Nanobody substitutions against a DUF6970 domain protein

The target is a DUF6970 domain-containing protein from Flavobacteriaceae, possibly just one domain of it. Its binding site combines strand residues with neighbouring helical and loop residues.

Target sequence: MKTFLMFFSVIFLTSCPANTAFIESDCNVEVPIEDLAWLKEIKTSFEQSTSVSKKKIIQYDYKNETVFLINSCDDCSDNLVTVYNCDKEVICEFGGIAGLNTCSDFEKEAINEKILWEN

Starting nanobody (VHH) sequence: AVQLQASGGGFVQPGGSLRLSCAASGFTVNSRSMGWFRQAPGKEREFVSYIIANSDNTYYEDSVKGRFTISRDNSKNTVYLQMNSLRAEDTATYYCAAHTGDVTDPINTFYWGQGTQVTVSS

Here is the predicted structure of the unmutated complex.
């Protein structure tokens, strides 16, 4: 009996073009909210919070990358909302004092909204 | 403990320049998004300029674009606001702020420094 391990495809993955920005879906993981450790930590913090605030974690596609919007108080007037990419780098910040908005096009250009977690 | 020390305010004639400094302790200035806000008497505090953590991305309120520049000097752990072509409407107390970095806390969005007064008058 000989194993037909299809591990030849692993070698082909190393020969793919280095630009994965156009083929990244869900940060190349199956379940981002579970498979990205930093994102799971945020979800766990929200689940363990004693605050009654309305919290949301939302995935979008924005400028050809997967991003995550973190809102710790959707029912607060002064809450700052942060958008991260797959590597937890800040892409956008909005809300809070004086209507900060570092991504004026986010509402128009963010697509494929997926609520990953909310209370 | 996070501390922010704003300085460099003063009296200047219209068209003049000032540079505000925000010296930080308790964190490195590159590790947090930071900004400048201002408040004139009888008005609410308003956004002026912002610089994103771990990047050189900067943002400005429309009335200051092209006149003000925010920058970061990591070796001095300081954020600056270079203010050029100052106008009477720029008169305000200027505040430095640093993002708390805790996106899970709904009641804390910024640590605030003490204000520094900028007065633009002929």
């Amino acid at each position: 009996m000989k194993t037909f391990l299809m591990f030849f495809s692993v070698i082909f993955l190393t020969s793919c073009p280095a630009n994965t920005a156009f083929i990244e879906s869900d940060c190349n993981v199956e379940v981002p909210i579970e498979d990205l450790a930093w994102l799971k930590e945020i979800k766990t913090s929200f689940e363990q919070s004693t605050s009654v605030s309305k919290k949301k974690i939302i995935q979008y596609d924005y400028k050809n990358e997967t991003v995550f919007l973190i809102n710790s108080c959707d029912d607060c007037s002064d809450n700052l909302v942060t958008v991260y990419n797959c590597d937890k780098e800040v892409i956008c910040e909005f809300g809070g004092i004086a209507g900060l908005n570092t991504c004026s096009d986010f509402e128009k250009e963010a697509i494929n909204e997926k609520i990953l977690w909310e209370n | 403990a996070v501390q922010l020390q704003a300085s460099g305010g003063g009296f200047v004639q219209p068209g003049g320049s000032l540079r505000l400094s925000c010296a930080a302790s308790g964190f490195t200035v590159n590790s947090r998004s930071m900004g400048w806000f201002r408040q004139a008497p009888g008005k609410e505090r308003e956004f002026v300029s912002y610089i994103i953590a771990n990047s050189d991305n900067t943002y400005y309120e429309d009335s200051v674009k092209g006149r003000f520049t925010i920058s970061r000097d990591n070796s001095k752990n300081t954020v600056y606001l270079q203010m050029n072509s100052l106008r009477a409407e720029d008169t305000a107390t200027y505040y430095c702020a640093a993002h708390t970095g805790d996106v899970t806390d709904p009641i804390n969005t910024f640590y605030w420094g003490q204000g520094t007064q900028v007065t633009v008058s002929s």

Numbering runs sequentially along each chain and follows no antibody scheme. All structures, and all judgments of whether a substitution strengthens, weakens or preserves binding, are computed rather than measured.

At the start, the binder's CDR3 lies against target strand residues I70, L80, T82 and Y84 and helical residues I42, S45 and F46. CDR2 meets target V90, E93, L100 and T102, and the framework touches target loop residues I97 and L100. Each step modifies the current lead, meaning the best design so far. Substitutions always refer to the binder.

Step 1. The T109N variant, altered in CDR3, is predicted to bind less strongly than the starting design. The threonine only grazes target D78 and L80, and the variant cannot be placed on the target with confidence. Such marginal contacts do not explain the loss. The substitution is dropped.

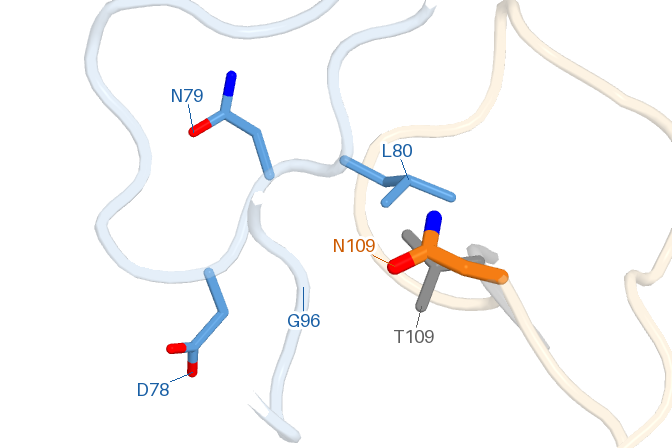
T109N near target D78, N79, L80 and G96, with the old side chain gray, the new one orange and target residues blue. Each close-up shows one of several predicted models, with close polar atoms joined by dashes; the discussion ignores those that don't recur across predictions.

Step 2. I52N, in CDR2, is classed by the prediction as strongly affinity-reducing. The isoleucine rests against target V90, while the asparagine variant has no reliable bound arrangement. A polar amide is plausibly a poor replacement for a hydrocarbon side chain beside a valine. The starting design stays.

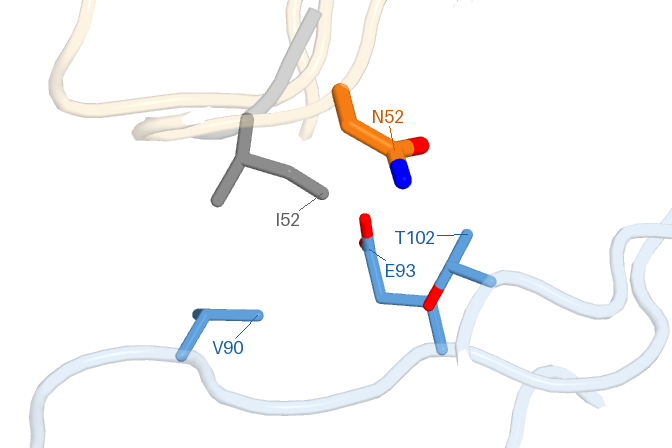
I52N with target V90, E93 and T102.

Step 3. After I52T, the binder is expected to hold the target far more loosely than the current lead does. Threonine keeps isoleucine's beta branch but is shorter and carries a hydroxyl, so it may offer target V90 too little nonpolar surface. No dependable complex emerges to check this, and I52 stays.

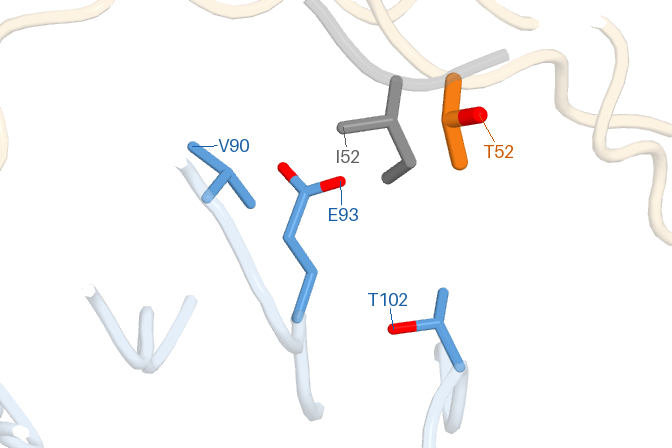
I52T with target V90, E93 and T102.

Step 4. The V103P variant, altered in CDR3, is predicted to bind less strongly. The valine nestles against target I70, T82 and Y84, and its backbone hydrogen-bonds to target S72. Proline restricts the backbone and lacks an amide hydrogen, either of which could disturb this arrangement, although the variant's placement is uncertain. It is not kept.

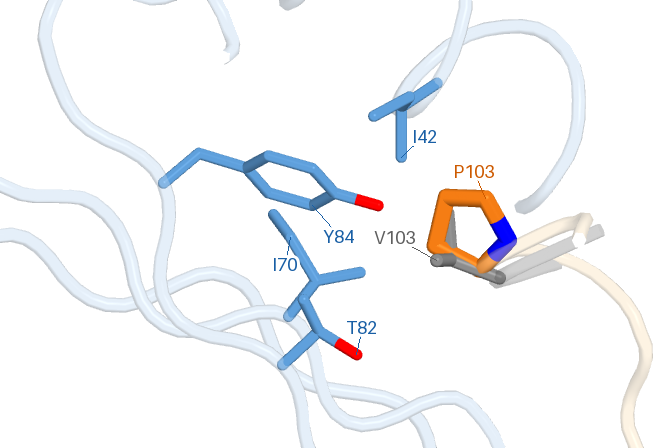
V103P with target I42, I70, T82 and Y84.

Step 5. For V103L, the computed verdict is a large drop in affinity. Leucine is still hydrophobic, but it is longer and branches farther from the backbone. No convincing bound structure results, which suggests that the space by target I70, T82 and Y84 selects for shape as well as hydrophobicity. Valine remains.

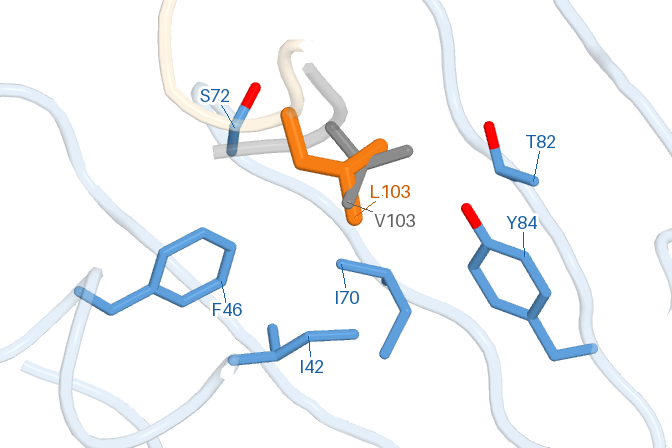
V103L with target I42, F46, I70, S72, T82 and Y84.

Step 6. After V103S, the modelled hold on the target is far looser than the current lead's. Small, polar serine presumably cannot replace valine's methyl groups against target I70, T82 and Y84, though its own contacts are unresolved. Valine is retained, having outperformed a rigid, a larger and a smaller replacement.

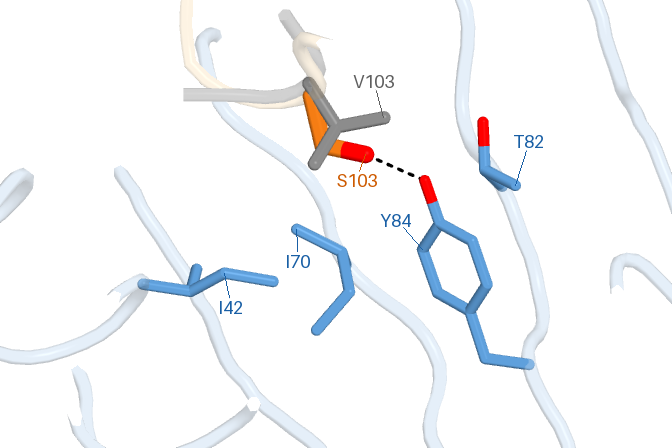
V103S with target I42, I70, T82 and Y84.

Step 7. The variant combining Y50F in CDR2 with H99Y and D105L in CDR3 is predicted to bind far less strongly. In the current lead, Y50 hydrogen-bonds to target E93 and lies against E93 and L100. Binder H99 touches target L80, and binder D105 brushes target S72. Removing the tyrosine hydroxyl rules out its hydrogen bond, but a bulkier ring at 99 or the lost charge at 105 could also matter. The variant has no trustworthy placement, and all three substitutions are discarded.

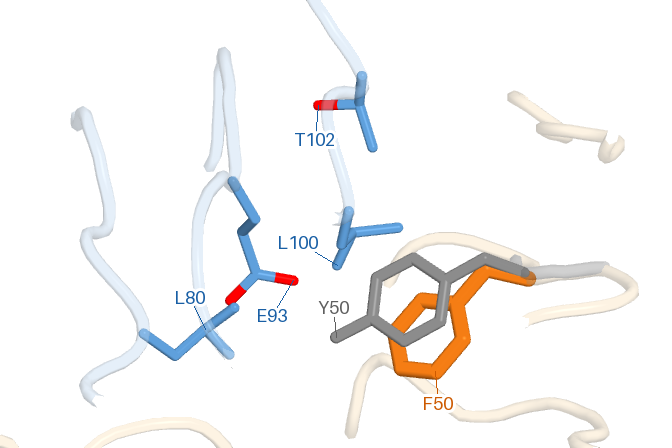
Y50F, with the variant laid onto the earlier design's pose, beside target L80, E93, L100 and T102.

Step 8. I52L is computed to be affinity-enhancing and gives the new current lead. Where isoleucine touches target V90, leucine leans on target T102. Elsewhere, binder framework residue F47 gains contact with target A98, and binder H99 loses its packing against target L80. Given the asparagine and threonine results, position 52 seems to favor a sizeable nonpolar side chain, with leucine's branching perhaps allowing a better fit.

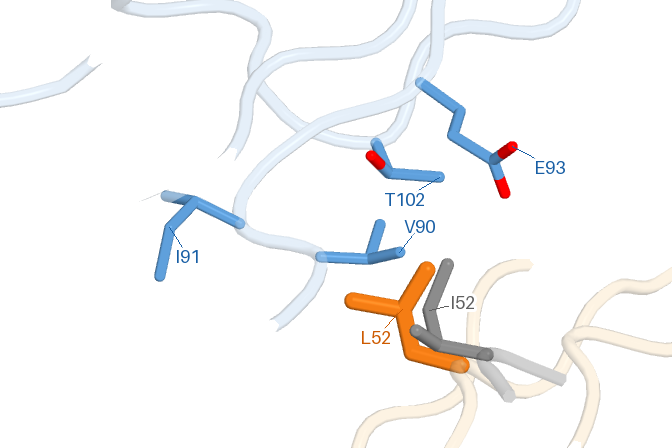
I52L with target V90, I91, E93 and T102.

Step 9. After H99R, G101K and T109N, all in CDR3, the binder is predicted to hold on more tightly than the current lead, and all three carry forward. In the I52L design, H99 hydrogen-bonds to target E93. The longer, positively charged arginine forms a salt bridge with that glutamate, hydrogen-bonds to target T82, and lies along target L80 and E93. Binder G101 skims target Y84, whereas K101 has no lasting contact, and position 109 touches target L80 before and after. Binder S33 loses a hydrogen bond to target E93, and binder L52 loses contact with target T102. Arginine is a plausible source of the gain, but its effect is not isolated. T109N, unfavorable alone in step 1, may help here or simply be outweighed.

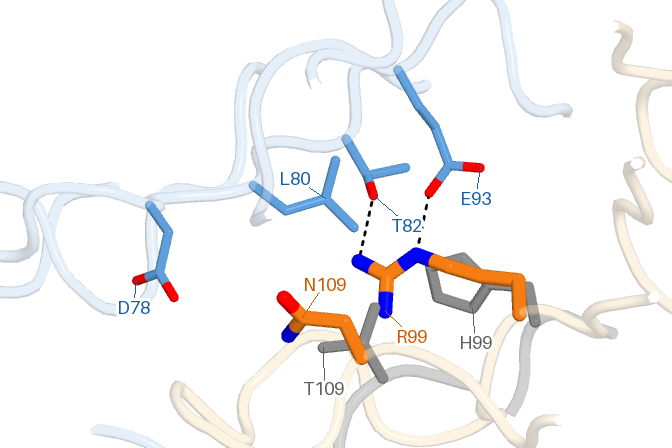
H99R and T109N with target D78, L80, T82 and E93.

Step 10. The Y59F variant, altered in CDR2, is expected to bind about as strongly as the current lead. Both aromatic rings sit against target T102, so the tyrosine hydroxyl appears to add little here. The current lead keeps Y59.

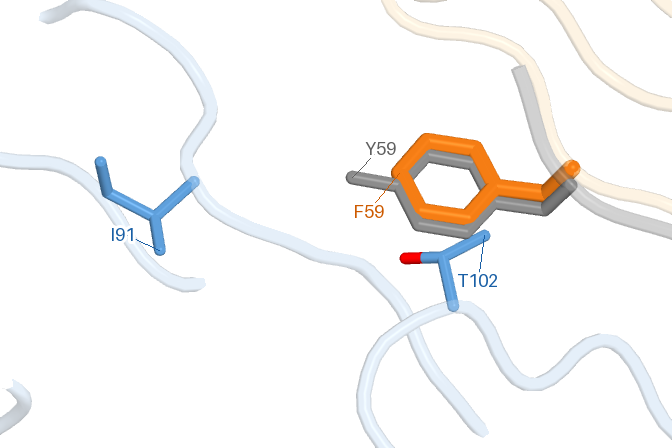
Y59F with target I91 and T102.

Step 11. T100N, in CDR3, is classed by the prediction as strongly affinity-enhancing and joins the current lead. Neither threonine nor asparagine touches the target consistently. Binder S33, in CDR1, regains its hydrogen bond to target E93, while binder P106 loses a contact with target C73. Direct contacts do not explain the large gain. Asparagine tolerates backbone shapes that threonine disfavors, so an effect on loop conformation is one possibility.

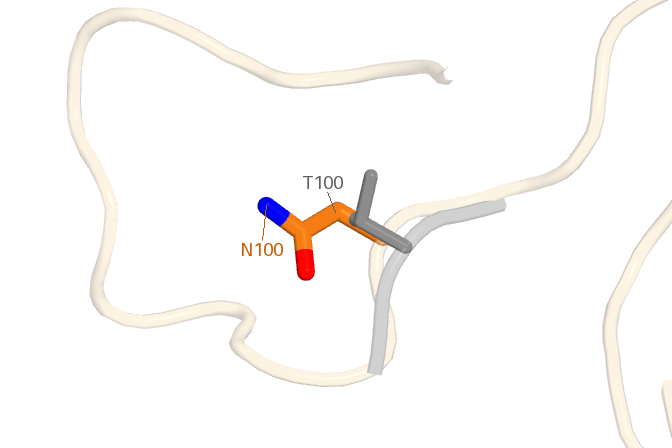
T100N, with no target residue close enough to be drawn.

Step 12. After L52I, R99K and N109T, the modelled grip is far looser than the current lead's. Lysine still lies against target L80 and E93, but it lacks arginine's salt bridge to E93 and hydrogen bond to target T82. Binder L52 is again resting on target T102 in the current lead, while isoleucine only skims T102 and E93. Position 109 stays against target L80, and binder T104 gains a hydrogen bond to target S45. Positive charge alone may not replace arginine's broad guanidinium group, though the three effects cannot be separated. None of these substitutions is kept.

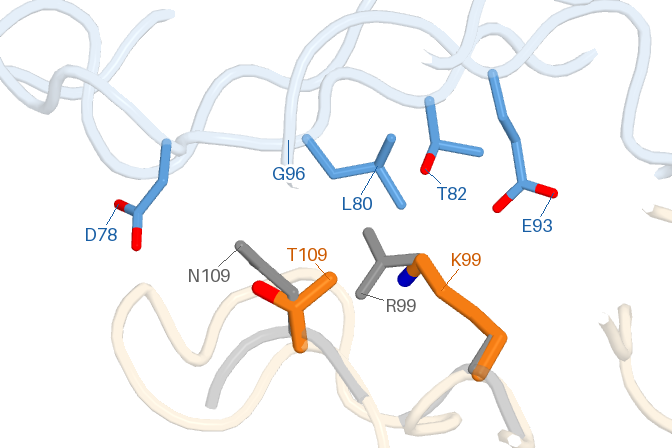
R99K and N109T with target D78, L80, T82, E93 and G96.

Step 13. The variant with L52Q, R99H and F110I is predicted to bind far less strongly and is set aside. Its bound arrangement is uncertain, so only the old contacts offer clues. Glutamine puts a polar group where leucine meets target T102, and histidine lacks the reach and dependable charge that arginine brings to target T82 and E93. At CDR3 position 110, isoleucine removes an aromatic ring that covers target L80 and L100. Any of these could contribute.

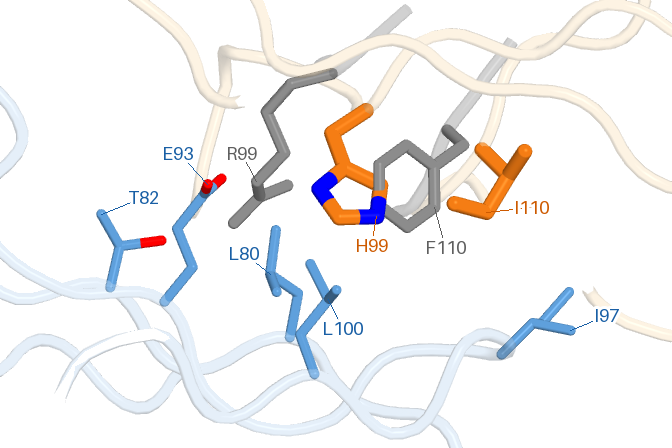
R99H and F110I with target L80, T82, E93, I97 and L100.

Step 14. Y59H in CDR2 and I107D in CDR3 are together computed to be affinity-enhancing, and both enter the current lead. Histidine keeps a ring against target T102, and neither residue at 107 has a persistent target contact. Binder N109 gains a hydrogen bond to the backbone of target D78. Replacing a hydrophobic side chain with aspartate may help CDR3 settle, but neither substitution can be credited alone.

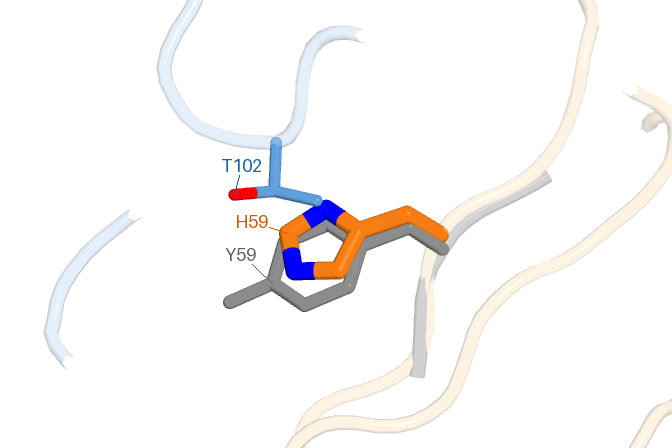
Y59H with target T102.

Step 15. After S33H, in CDR1, the binder is expected to hold the target more loosely than the current lead does. Serine's hydrogen bond to target E93 gives way to histidine contact with target V90. In the binder framework, F37 moves from target I97 to A98, E44 meets target I97, and F47 leaves target G99. Binder P106 regains target C73, while binder Y50 no longer lies against target E93. The larger ring seems to shift the interface, with the new contacts failing to offset those lost. S33 is retained.

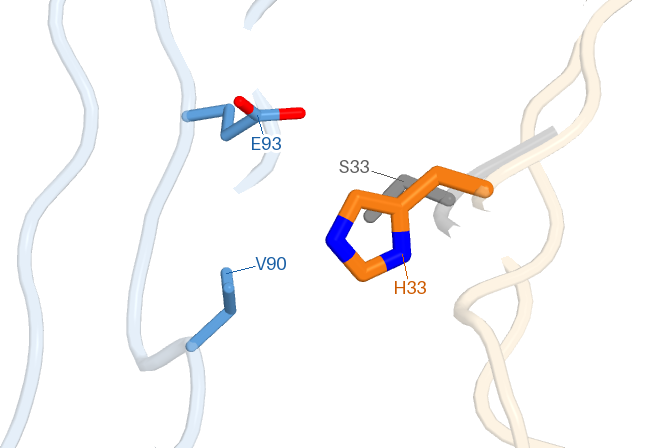
S33H with target V90 and E93.

The best design overall comes from step 14 and carries I52L, Y59H, H99R, T100N, G101K, I107D and T109N. It is predicted to bind far better than the start, and its interface is modelled with confidence.

Final sequence: AVQLQASGGGFVQPGGSLRLSCAASGFTVNSRSMGWFRQAPGKEREFVSYILANSDNTHYEDSVKGRFTISRDNSKNTVYLQMNSLRAEDTATYYCAARNKDVTDPDNNFYWGQGTQVTVSS

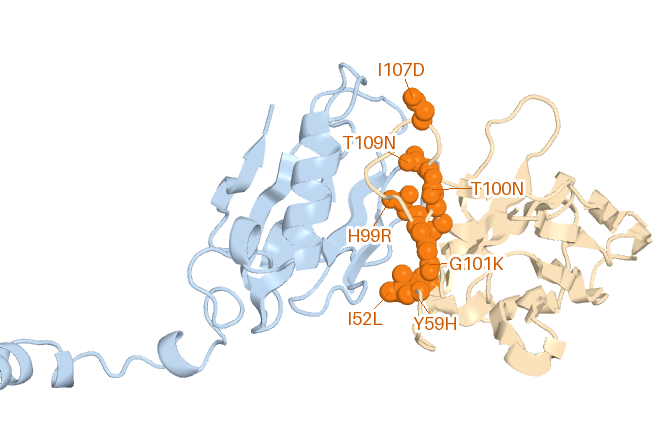
The whole final complex, with the target pale blue, the binder pale orange and side chains that differ from the start as orange spheres.

The predictions favor a binder that surrounds target E93 with polar partners: a small serine at 33, a tyrosine at 50 and an arginine at 99, which also reaches target T82. Nonpolar contacts flank this group. Binder V103 fits against target I70, T82 and Y84, and binder F110 and N109 cover target L80, with N109 also bonding to the backbone of target D78. Binder T104 meets the target's helical residues, and framework F37, F47 and W112 engage the target loop from I97 to L100, although these binder positions are never varied.

The predictions also favor leucine at 52, a ring at 59 and asparagine at 100, even though the last has no stable target contact. They disfavor polar residues at 52, proline, leucine or serine at 103, and histidine at 33. Replacing Y50, R99 or F110 also looks unfavorable, though that evidence comes only from combined substitutions.